The target was the methyltransferase FkbM domain-containing protein from an unclassified Brevundimonas.

Target sequence: MVKEFIDSDEYRVASEKRLMWGYTQFGELGMLLNRMCLRASPNPVVVDVGARGRERSNSFDLMRRFSWRGVLIEANPSLIPEIRRDFEGLDITLVEGAVSDYEGEADFHIGINDDVSSLNFENAHAWGDTTATIRVVVRRLASILEENNVPSDFGLLSIDLEGEDVRVLNDMIRNSEFRPRWIVIEASNNFLTRSLHQIGVDPLVAAQYEIVGQTVANLILERRA

Starting nanobody, numbered sequentially along the chain: QVQLQESGGGLVQAGGSLRLSCAASGRTSNIYDMGWFRQAPGKEREFVATVYGSSGDTVYADFVKGRFTLSRDNAKNMVYLQMNSLKPEDTAVYYCGAASLVVYSRSARSYTYWGQGTQVTVSS

Predicted structure:
């Protein structure tokens, strides 16, 4: 039995890091690849909102293994050097800025754990104390996508904004023609989500997308045919 | 609302030097990254060098390494490309580009504002 000999810490750590197809936190890429194999080839562009380094990335292996173009968006300046280093040599645009449903500047709250930084003070504190507050440029997602010539039918949108996810998705769908083939979005409850209405998405999202997968932290949505 | 104007192009013999300038005017508070791209006839526009708006770091394409130097004067909204040891292969139209955010990109697709271009011709 594979389980009986895999009790070692080295095997467990390697297995977690080698979730066969890359660095996704909970195997999101594996689920996406299964869907992609059964569908017409997508437009090979990934947009990764709240991007971070190679660890737990929904985008890294799409670019490295499948030559996708990446548009990575990260507001925390302390993460920028790591992202530039990790994605060196890949076809990326790394946008320094925060994403919301408005244009401007705002306070960005950096949590003690880099995973919990947010425009929202309450969300940044959900996992511990904040370490700093900085001023950041805020853009609507569609504005960034237009300025970077992202096709309206791009392959994957990944959003991890620690509480702003649904607001950003709703704004893009309501106010633009961008309709990515797949969306990975955080669903922070521990229950199986059966309906997009349970997470507060706009009716236009529910009309155009269906849930095709779920990990412990994320929903995977596919655009209806 | 942002205009970019290139200058400094011309004809030079191989081994020579030129200095390109790019002046930004209009709503220059909307400009972050600034850089240079070039396009030879029948080829795609290719990255030459850029300076990032947040860090001030400069990055260069490998084919210009050690020969070109990018500098920026934020007070004058100017970017300069000093081109030394020019080769016939450097012959192209050189375009100044600017981004409306810090984009850390070598791709022309990420630049919002463009100048009209200036011709650089390097004779053998």
């Amino acid at each position: 039995m594979v389980k009986e000999f895999i009790d070692s810490d080295e095997y467990r750590v390697a297995s977690e890091k080698r979730l066969m197809w890359g660095y996704t936190q909970f195997g999101e890429l594996g689920m996406l690849l299964n869907r992609m194999c059964l569908r017409a080839s997508p437009n090979p562009v990934v947009v990764d909102v709240g991007a971070r380094g190679r660890e737990r990335s929904n985008s890294f292996d799409l670019m490295r293994r499948f030559s996708w173009r990446g548009v990575l968006i990260e507001a925390n300046p302390s993460l920028i050097p790591e992202i530039r280093r990790d994605f060196e040599g890949l076809d990326i645009t790394l946008v320094e800025g925060a994403v919301s449903d408005y244009e401007g500047e705002a306070d960005f709250h950096i949590g003690i754990n880099d995973d919990v930084s947010s425009l929202n003070f309450e969300n940044a504190h959900a996992w511990g104390d904040t370490t700093a507050t900085i001023r950041v440029v805020v853009r609507r997602l569609a504005s960034i996508l237009e300025e970077n010539n992202v096709p309206s039918d791009f392959g994957l949108l990944s959003i991890d904004l620690e509480g702003e996810d649904v607001r950003v998705l709703n704004d893009m769908i309501r106010n633009s023609e961008f309709r990515p083939r797949w969306i990975v979005i955080e669903a922070s409850n521990n229950f199986l989500t059966r309906s997009l209405h349970q997470i507060g998405v706009d009716p236009l999202v529910a009309a155009q997308y269906e849930i095709v997968g779920q990990t412990v932290a994320n929903l995977i949505l596919e655009r209806r045919a | 609302q942002v205009q970019l104007q290139e200058s400094g192009g011309g004809l030079v013999q191989a081994g020579g030097s030129l200095r390109l300038s790019c002046a930004a005017s209009g709503r220059t508070s909307n400009i972050y990254d600034m850089g240079w791209f070039r396009q030879a006839p029948g080829k795609e526009r290719e990255f030459v060098a850029t300076v990032y708006g947040s860090s001030g770091d400069t990055v260069y394409a490998d084919f210009v390494k050690g020969r070109f130097t990018l500098s920026r004067d934020n007070a004058k909204n100017m970017v300069y490309l000093q081109m030394n040891s020019l080769k016939p292969e450097d012959t192209a139209v050189y375009y100044c580009g600017a981004a409306s955010l810090v984009v850390y990109s070598r791709s022309a697709r990420s630049y919002t504002y463009w100048g009209q271009g200036t011709q650089v011709t390097v004779s053998s």

All structures and binding effects here were predicted by computation, and none was measured in an experiment.

## Round 1: R109V

The edit R109V, in the binder's CDR3 loop, was predicted to be harmful. It exchanged a long, positively charged side chain for a short, branched hydrophobic one. Neither the starting nanobody nor the variant could be placed reliably on the target, so no particular contact could account for the result. The starting sequence remained the working design.

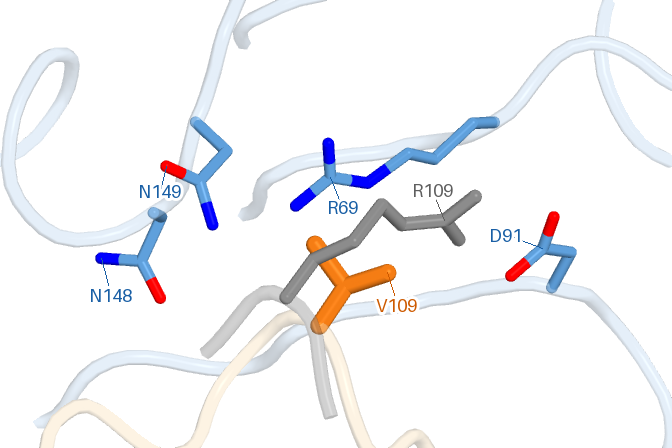
R109V is shown with the old side chain in gray, the new one in orange, and target residues R69, D91, N148 and N149 in blue. Each close-up shows one of several predicted models, with close polar atoms joined by dashes; the text goes by what most predictions agree on, which may be fewer bonds.

## Round 2: Y104G

Y104G, also in CDR3, had a negative predicted effect. Glycine removed the whole aromatic side chain and would be expected to loosen the backbone. With the binding geometry uncertain both before and after, there was no way to tell which change mattered, and the edit was dropped.

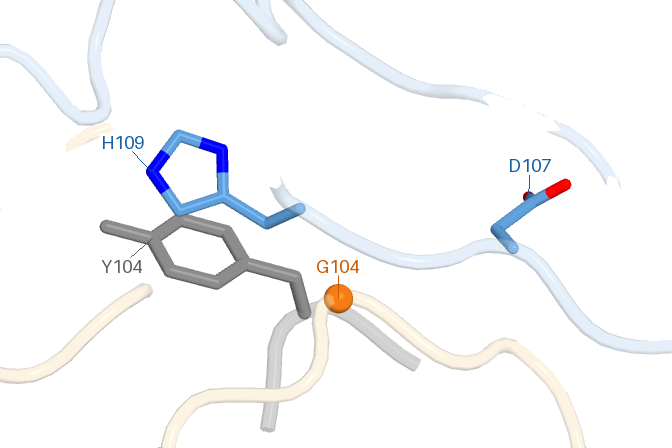
Y104G is shown with target residues D107 and H109.

## Round 3: Y104V

At the same binder position, Y104V was predicted to be harmful. Valine, unlike glycine, offered some hydrophobic bulk and a restrained backbone, yet it did not make up for tyrosine. This hinted that something about the larger side chain was useful, although neither complex was defined well enough to show what. Y104 stayed.

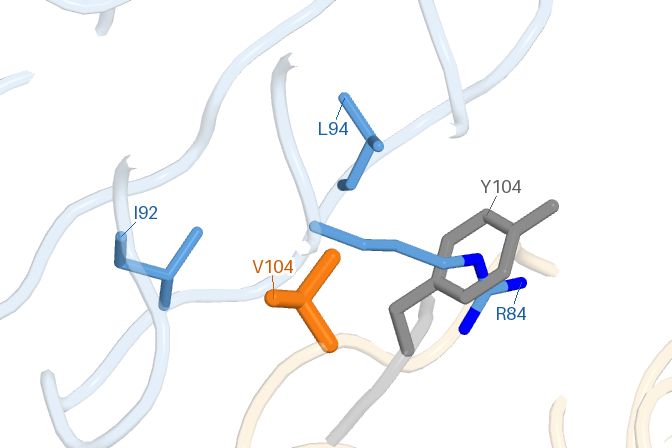
Y104V is shown with target residues R84, I92 and L94.

## Round 4: L101G

The predicted effect of L101G was negative. The edit stripped a hydrophobic side chain from CDR3, which could have cost packing or made the loop more mobile. The binder still had no dependable placement with either residue, so these remained guesses, and the working design kept its leucine.

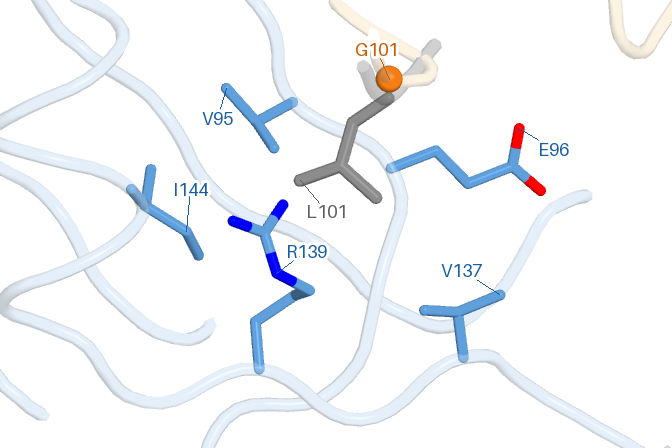
L101G is shown with target residues V95, E96, V137, R139 and I144.

## Round 5: V102I

V102I, which enlarged a CDR3 side chain by a single carbon, was predicted to be helpful. Where the valine version had no settled position on the target, the variant had one that could be interpreted. Binder I102 rested against target E96, and their backbones shared a hydrogen bond.

E96 lay in a target strand. Valine and isoleucine both suit the extended backbone needed to pair with a strand, so the extra carbon may have supplied enough packing to steady that arrangement. V102I entered the working design.

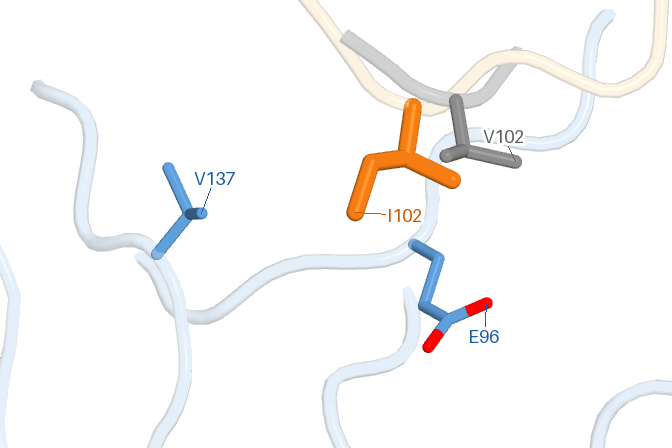
V102I is shown with target residues E96 and V137.

## Round 6: L101G

L101G, now made in the design carrying I102, was predicted to be very harmful. Binder L101 had nestled among target V95, R139, I144 and E147, and with glycine the complex lost its well-defined arrangement.

Leucine plausibly suited this patch because V95 and I144 are hydrophobic, while arginine and glutamate also offer nonpolar carbons beneath their charged tips. Glycine had nothing with which to cover that surface. The edit was discarded.

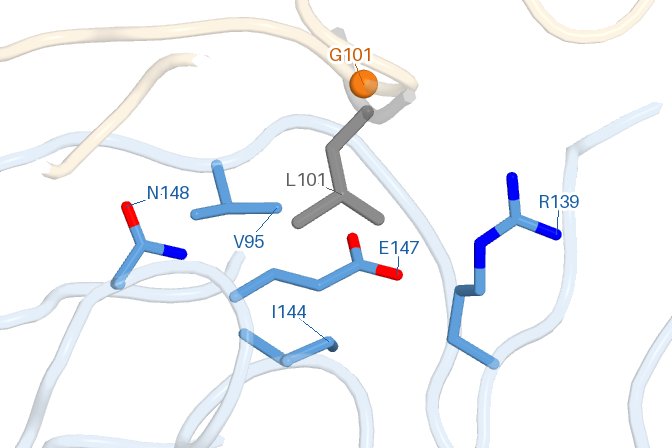
L101G is shown with target residues V95, R139, I144, E147 and N148.

## Round 7: T112K

T112K, near the end of CDR3, had a positive predicted effect. Threonine had only grazed E147, on a target helix, whereas lysine lay against it and formed a salt bridge. Greater reach and a complementary charge were both reasonable explanations, and this edit could not separate them. The working design now carried V102I and T112K.

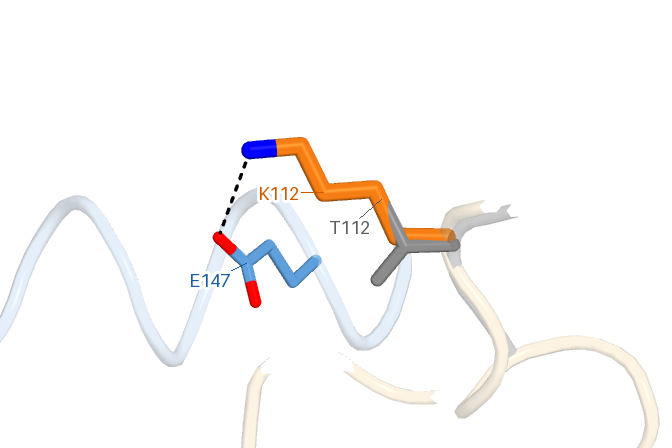
T112K is shown with target residue E147.

## Round 8: V103T

For V103T in CDR3, the predicted effect was strongly negative. Binder V103 had made only glancing contact with target T93, L94 and V95, yet the threonine variant could no longer be positioned with confidence.

Threonine has nearly the shape of valine, with a hydroxyl in place of a methyl. That hydroxyl may have lacked a partner, but such faint contacts did not explain so large a loss. The working design was unchanged.

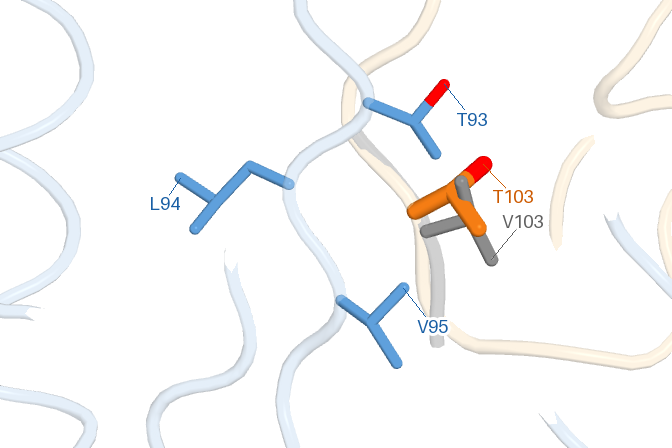
V103T is shown with target residues T93, L94 and V95.

## Round 9: V103Q

V103Q was predicted to be very helpful. Where valine had merely brushed the target strand, glutamine settled against T93 and V95. Since threonine and glutamine are both polar but had opposite effects, length and shape seemed more important here than polarity alone.

The surrounding interface also shifted. Binder S105 and S110 each gained a hydrogen bond to target T93, and S110 packed against it as well. Meanwhile, binder Y104 lost a hydrogen bond to target E96, and binder K112 lost its salt bridge with target E147. The benefit may therefore have come from a better fit of the whole loop, which outweighed those losses. V103Q joined V102I and T112K in the working design.

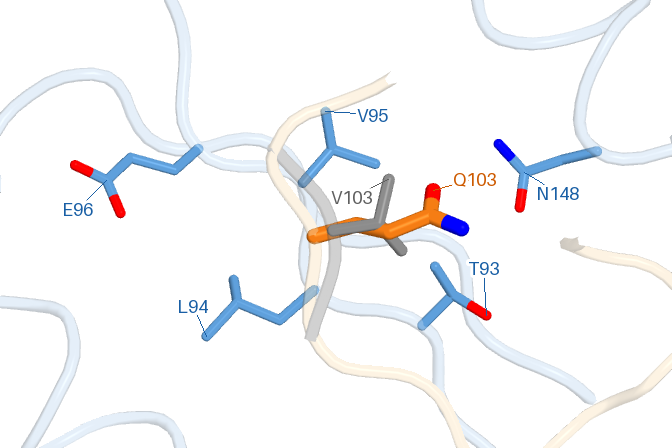
V103Q is shown with target residues T93, L94, V95, E96 and N148.

## Round 10: Y104Q

A large negative effect was predicted for Y104Q. The binder's tyrosine had lain against target I80, R84 and L94, with its backbone hydrogen-bonded to that of L94. With glutamine, the binding geometry became uncertain.

Glutamine could in principle have made the same backbone bond, so the loss pointed to the side chain. A broad ring was probably better at spanning the target's helix and strand. Tyrosine was retained.

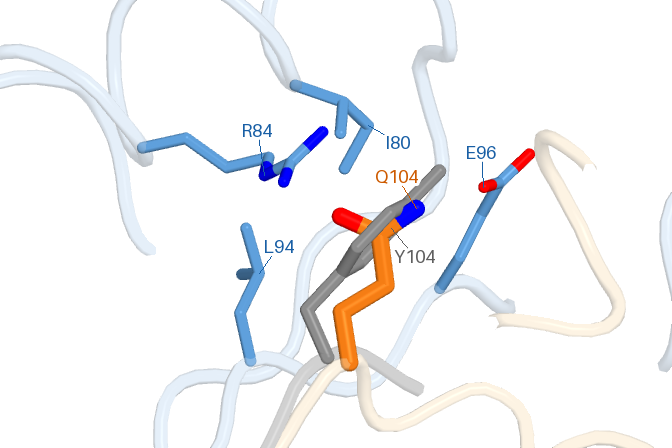
Y104Q is shown with target residues I80, R84, L94 and E96.

## Round 11: Y104F

Y104F was predicted to be very harmful. Phenylalanine preserved the ring that had met target I80, R84 and L94, but the variant had no reliable placement.

An aromatic ring alone thus appeared insufficient. The contacts did not explain the need for the hydroxyl, because the hydrogen bond that Y104 made to the target in the working design came from its backbone. The edit was set aside.

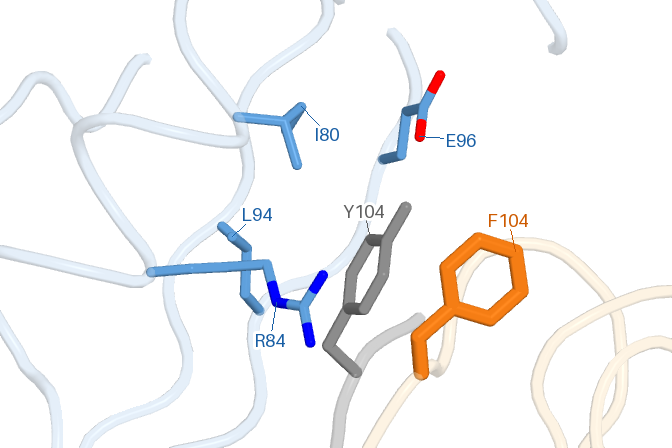
Y104F is shown with target residues I80, R84, L94 and E96.

## Round 12: K112F

K112F was predicted to be harmless, with no clear gain. Both lysine and phenylalanine leaned against target E147, and the lysine's salt bridge had already disappeared in round 9. In this setting, enough bulk to reach E147 seemed to serve without a positive charge. The working design kept K112.

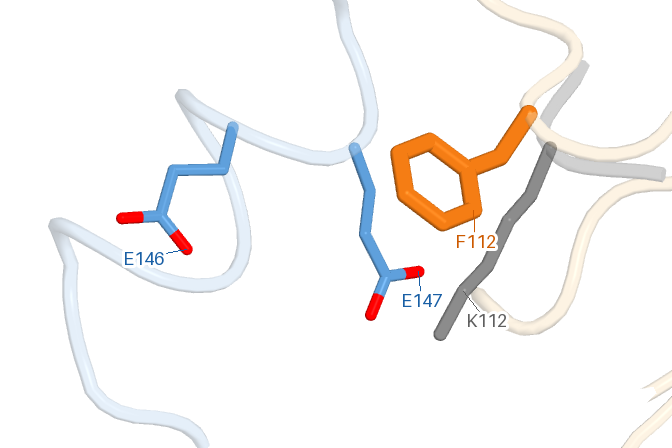
K112F is shown with target residues E146 and E147.

## Round 13: L101N

The predicted effect of L101N was negative. Asparagine stayed against target V95 and formed hydrogen bonds with R139 and E147, but it gave up leucine's packing with R139, I144 and E147. Elsewhere, binder K112 regained its salt bridge with target E147.

The added polar interactions apparently did not repay the lost nonpolar contact. Polar groups must shed water to bond with one another, so their net benefit can be small. Leucine stayed in place.

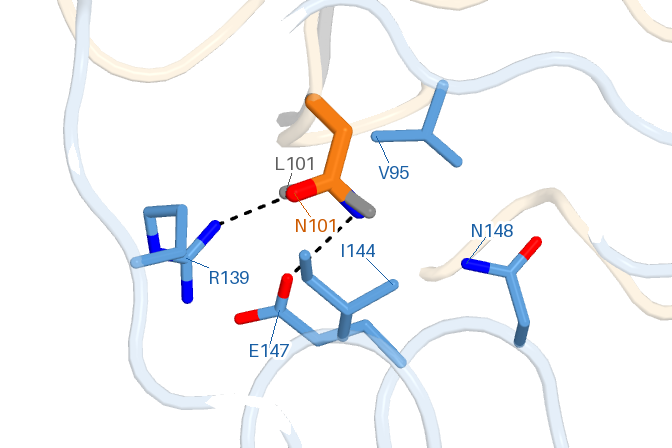
L101N is shown with target residues V95, R139, I144, E147 and N148.

## Round 14: R109Y

R109Y had an essentially neutral predicted effect. Binder R109 had formed a salt bridge with target D91 while lying against the similarly charged target R69. Tyrosine removed both the attraction and the likely repulsion. It kept the contact with R69 and the backbone hydrogen bond to target N149, and added packing against N149.

The salt bridge between binder K112 and target E147 also returned. Gains and losses may have roughly cancelled, and R109 remained in the working design.

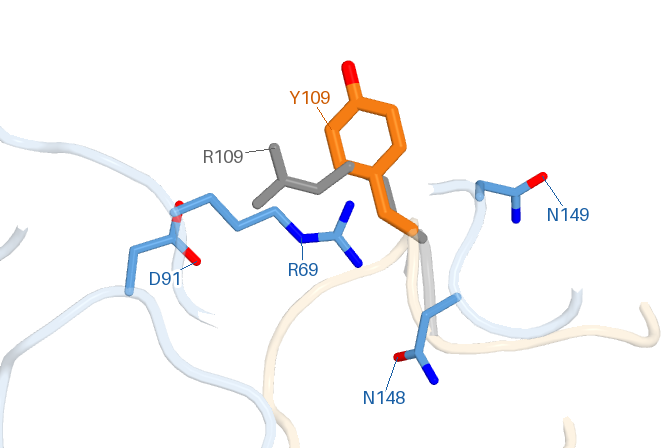
R109Y is shown with target residues R69, D91, N148 and N149.

## Round 15: S110L

S110L, in CDR3, was predicted to be very harmful. Serine had sat close against target T93 and made hydrogen bonds with both T93 and N148, whereas the leucine variant found no convincing position on the target. Leucine lacked the hydroxyl and was much bulkier, so lost hydrogen bonding, crowding or both could have been responsible. The edit was not kept.

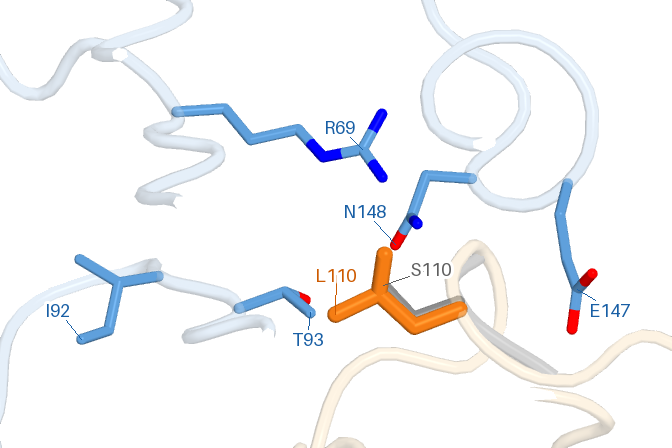
S110L is shown with target residues R69, I92, T93, E147 and N148.

## Round 16: L101F

L101F had a strongly negative predicted effect. Phenylalanine still contacted target R139, I144 and E147 and also reached S143, but the contact with V95 and the backbone hydrogen bond to E147 were gone.

The larger, flatter side chain seemed to engage the target's helix at the expense of its strand. Together with the glycine and asparagine results, this suggested that the site selected for size and shape as well as hydrophobicity. L101 was retained.

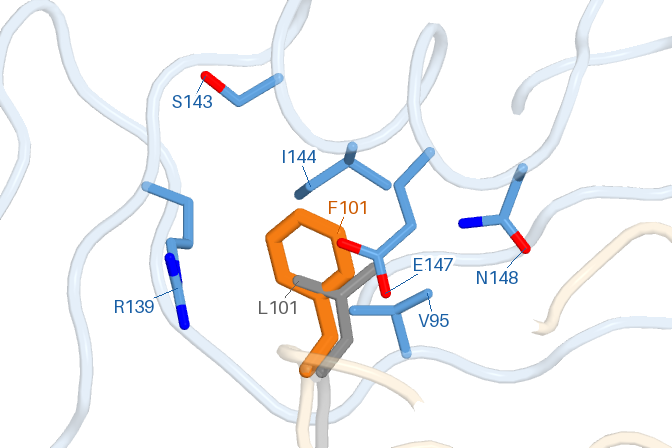
L101F is shown with target residues V95, R139, S143, I144, E147 and N148.

## The final design and the target's preferences

The best design overall carried V102I, V103Q and T112K. Their combined predicted effect was strongly positive relative to the start, and the interface was modelled with confidence.

Final sequence: QVQLQESGGGLVQAGGSLRLSCAASGRTSNIYDMGWFRQAPGKEREFVATVYGSSGDTVYADFVKGRFTLSRDNAKNMVYLQMNSLKPEDTAVYYCGAASLIQYSRSARSYKYWGQGTQVTVSS

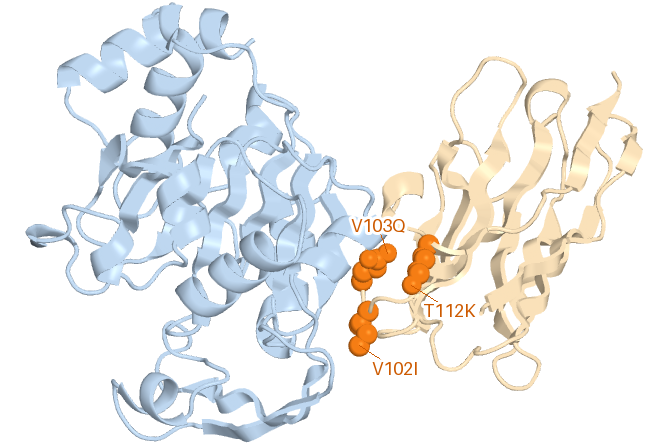
The whole final complex is shown with the target in pale blue, the binder in pale orange, and the side chains changed by V102I, V103Q and T112K as orange spheres.

CDR3 carried most of the modelled interface, with the backbones of binder I102 and Y104 pairing with target E96 and L94. Binder S100 and S105 added hydrogen bonds to target E147 and T93, respectively. From CDR2, Y52 lay against target R84 and D57 formed a salt bridge with it. These four supporting positions were never edited, so their importance was untested.

The predictions favored a binder with a medium-sized aliphatic leucine at 101 between target V95 and I144, isoleucine at 102 beside E96, and the longer reach of glutamine at 103 across T93 and V95. They also favored a complete tyrosine at 104 against target I80, R84 and L94, and a small, hydrogen-bonding serine at 110 by T93 and N148. Binder positions 109 and 112 were more tolerant, each accepting an aromatic residue in place of a long, basic one.

The choices to avoid, according to the predictions, were glycine, asparagine or phenylalanine at 101, threonine at 103, every tested replacement of Y104, and a bulky leucine at 110. Valine at 109 was also disfavored, though it was tried only in the starting design. Overall, the predictions favored a close fit along the target's strand and neighboring helices over an extra salt bridge or hydrogen bond gained at the cost of that fit.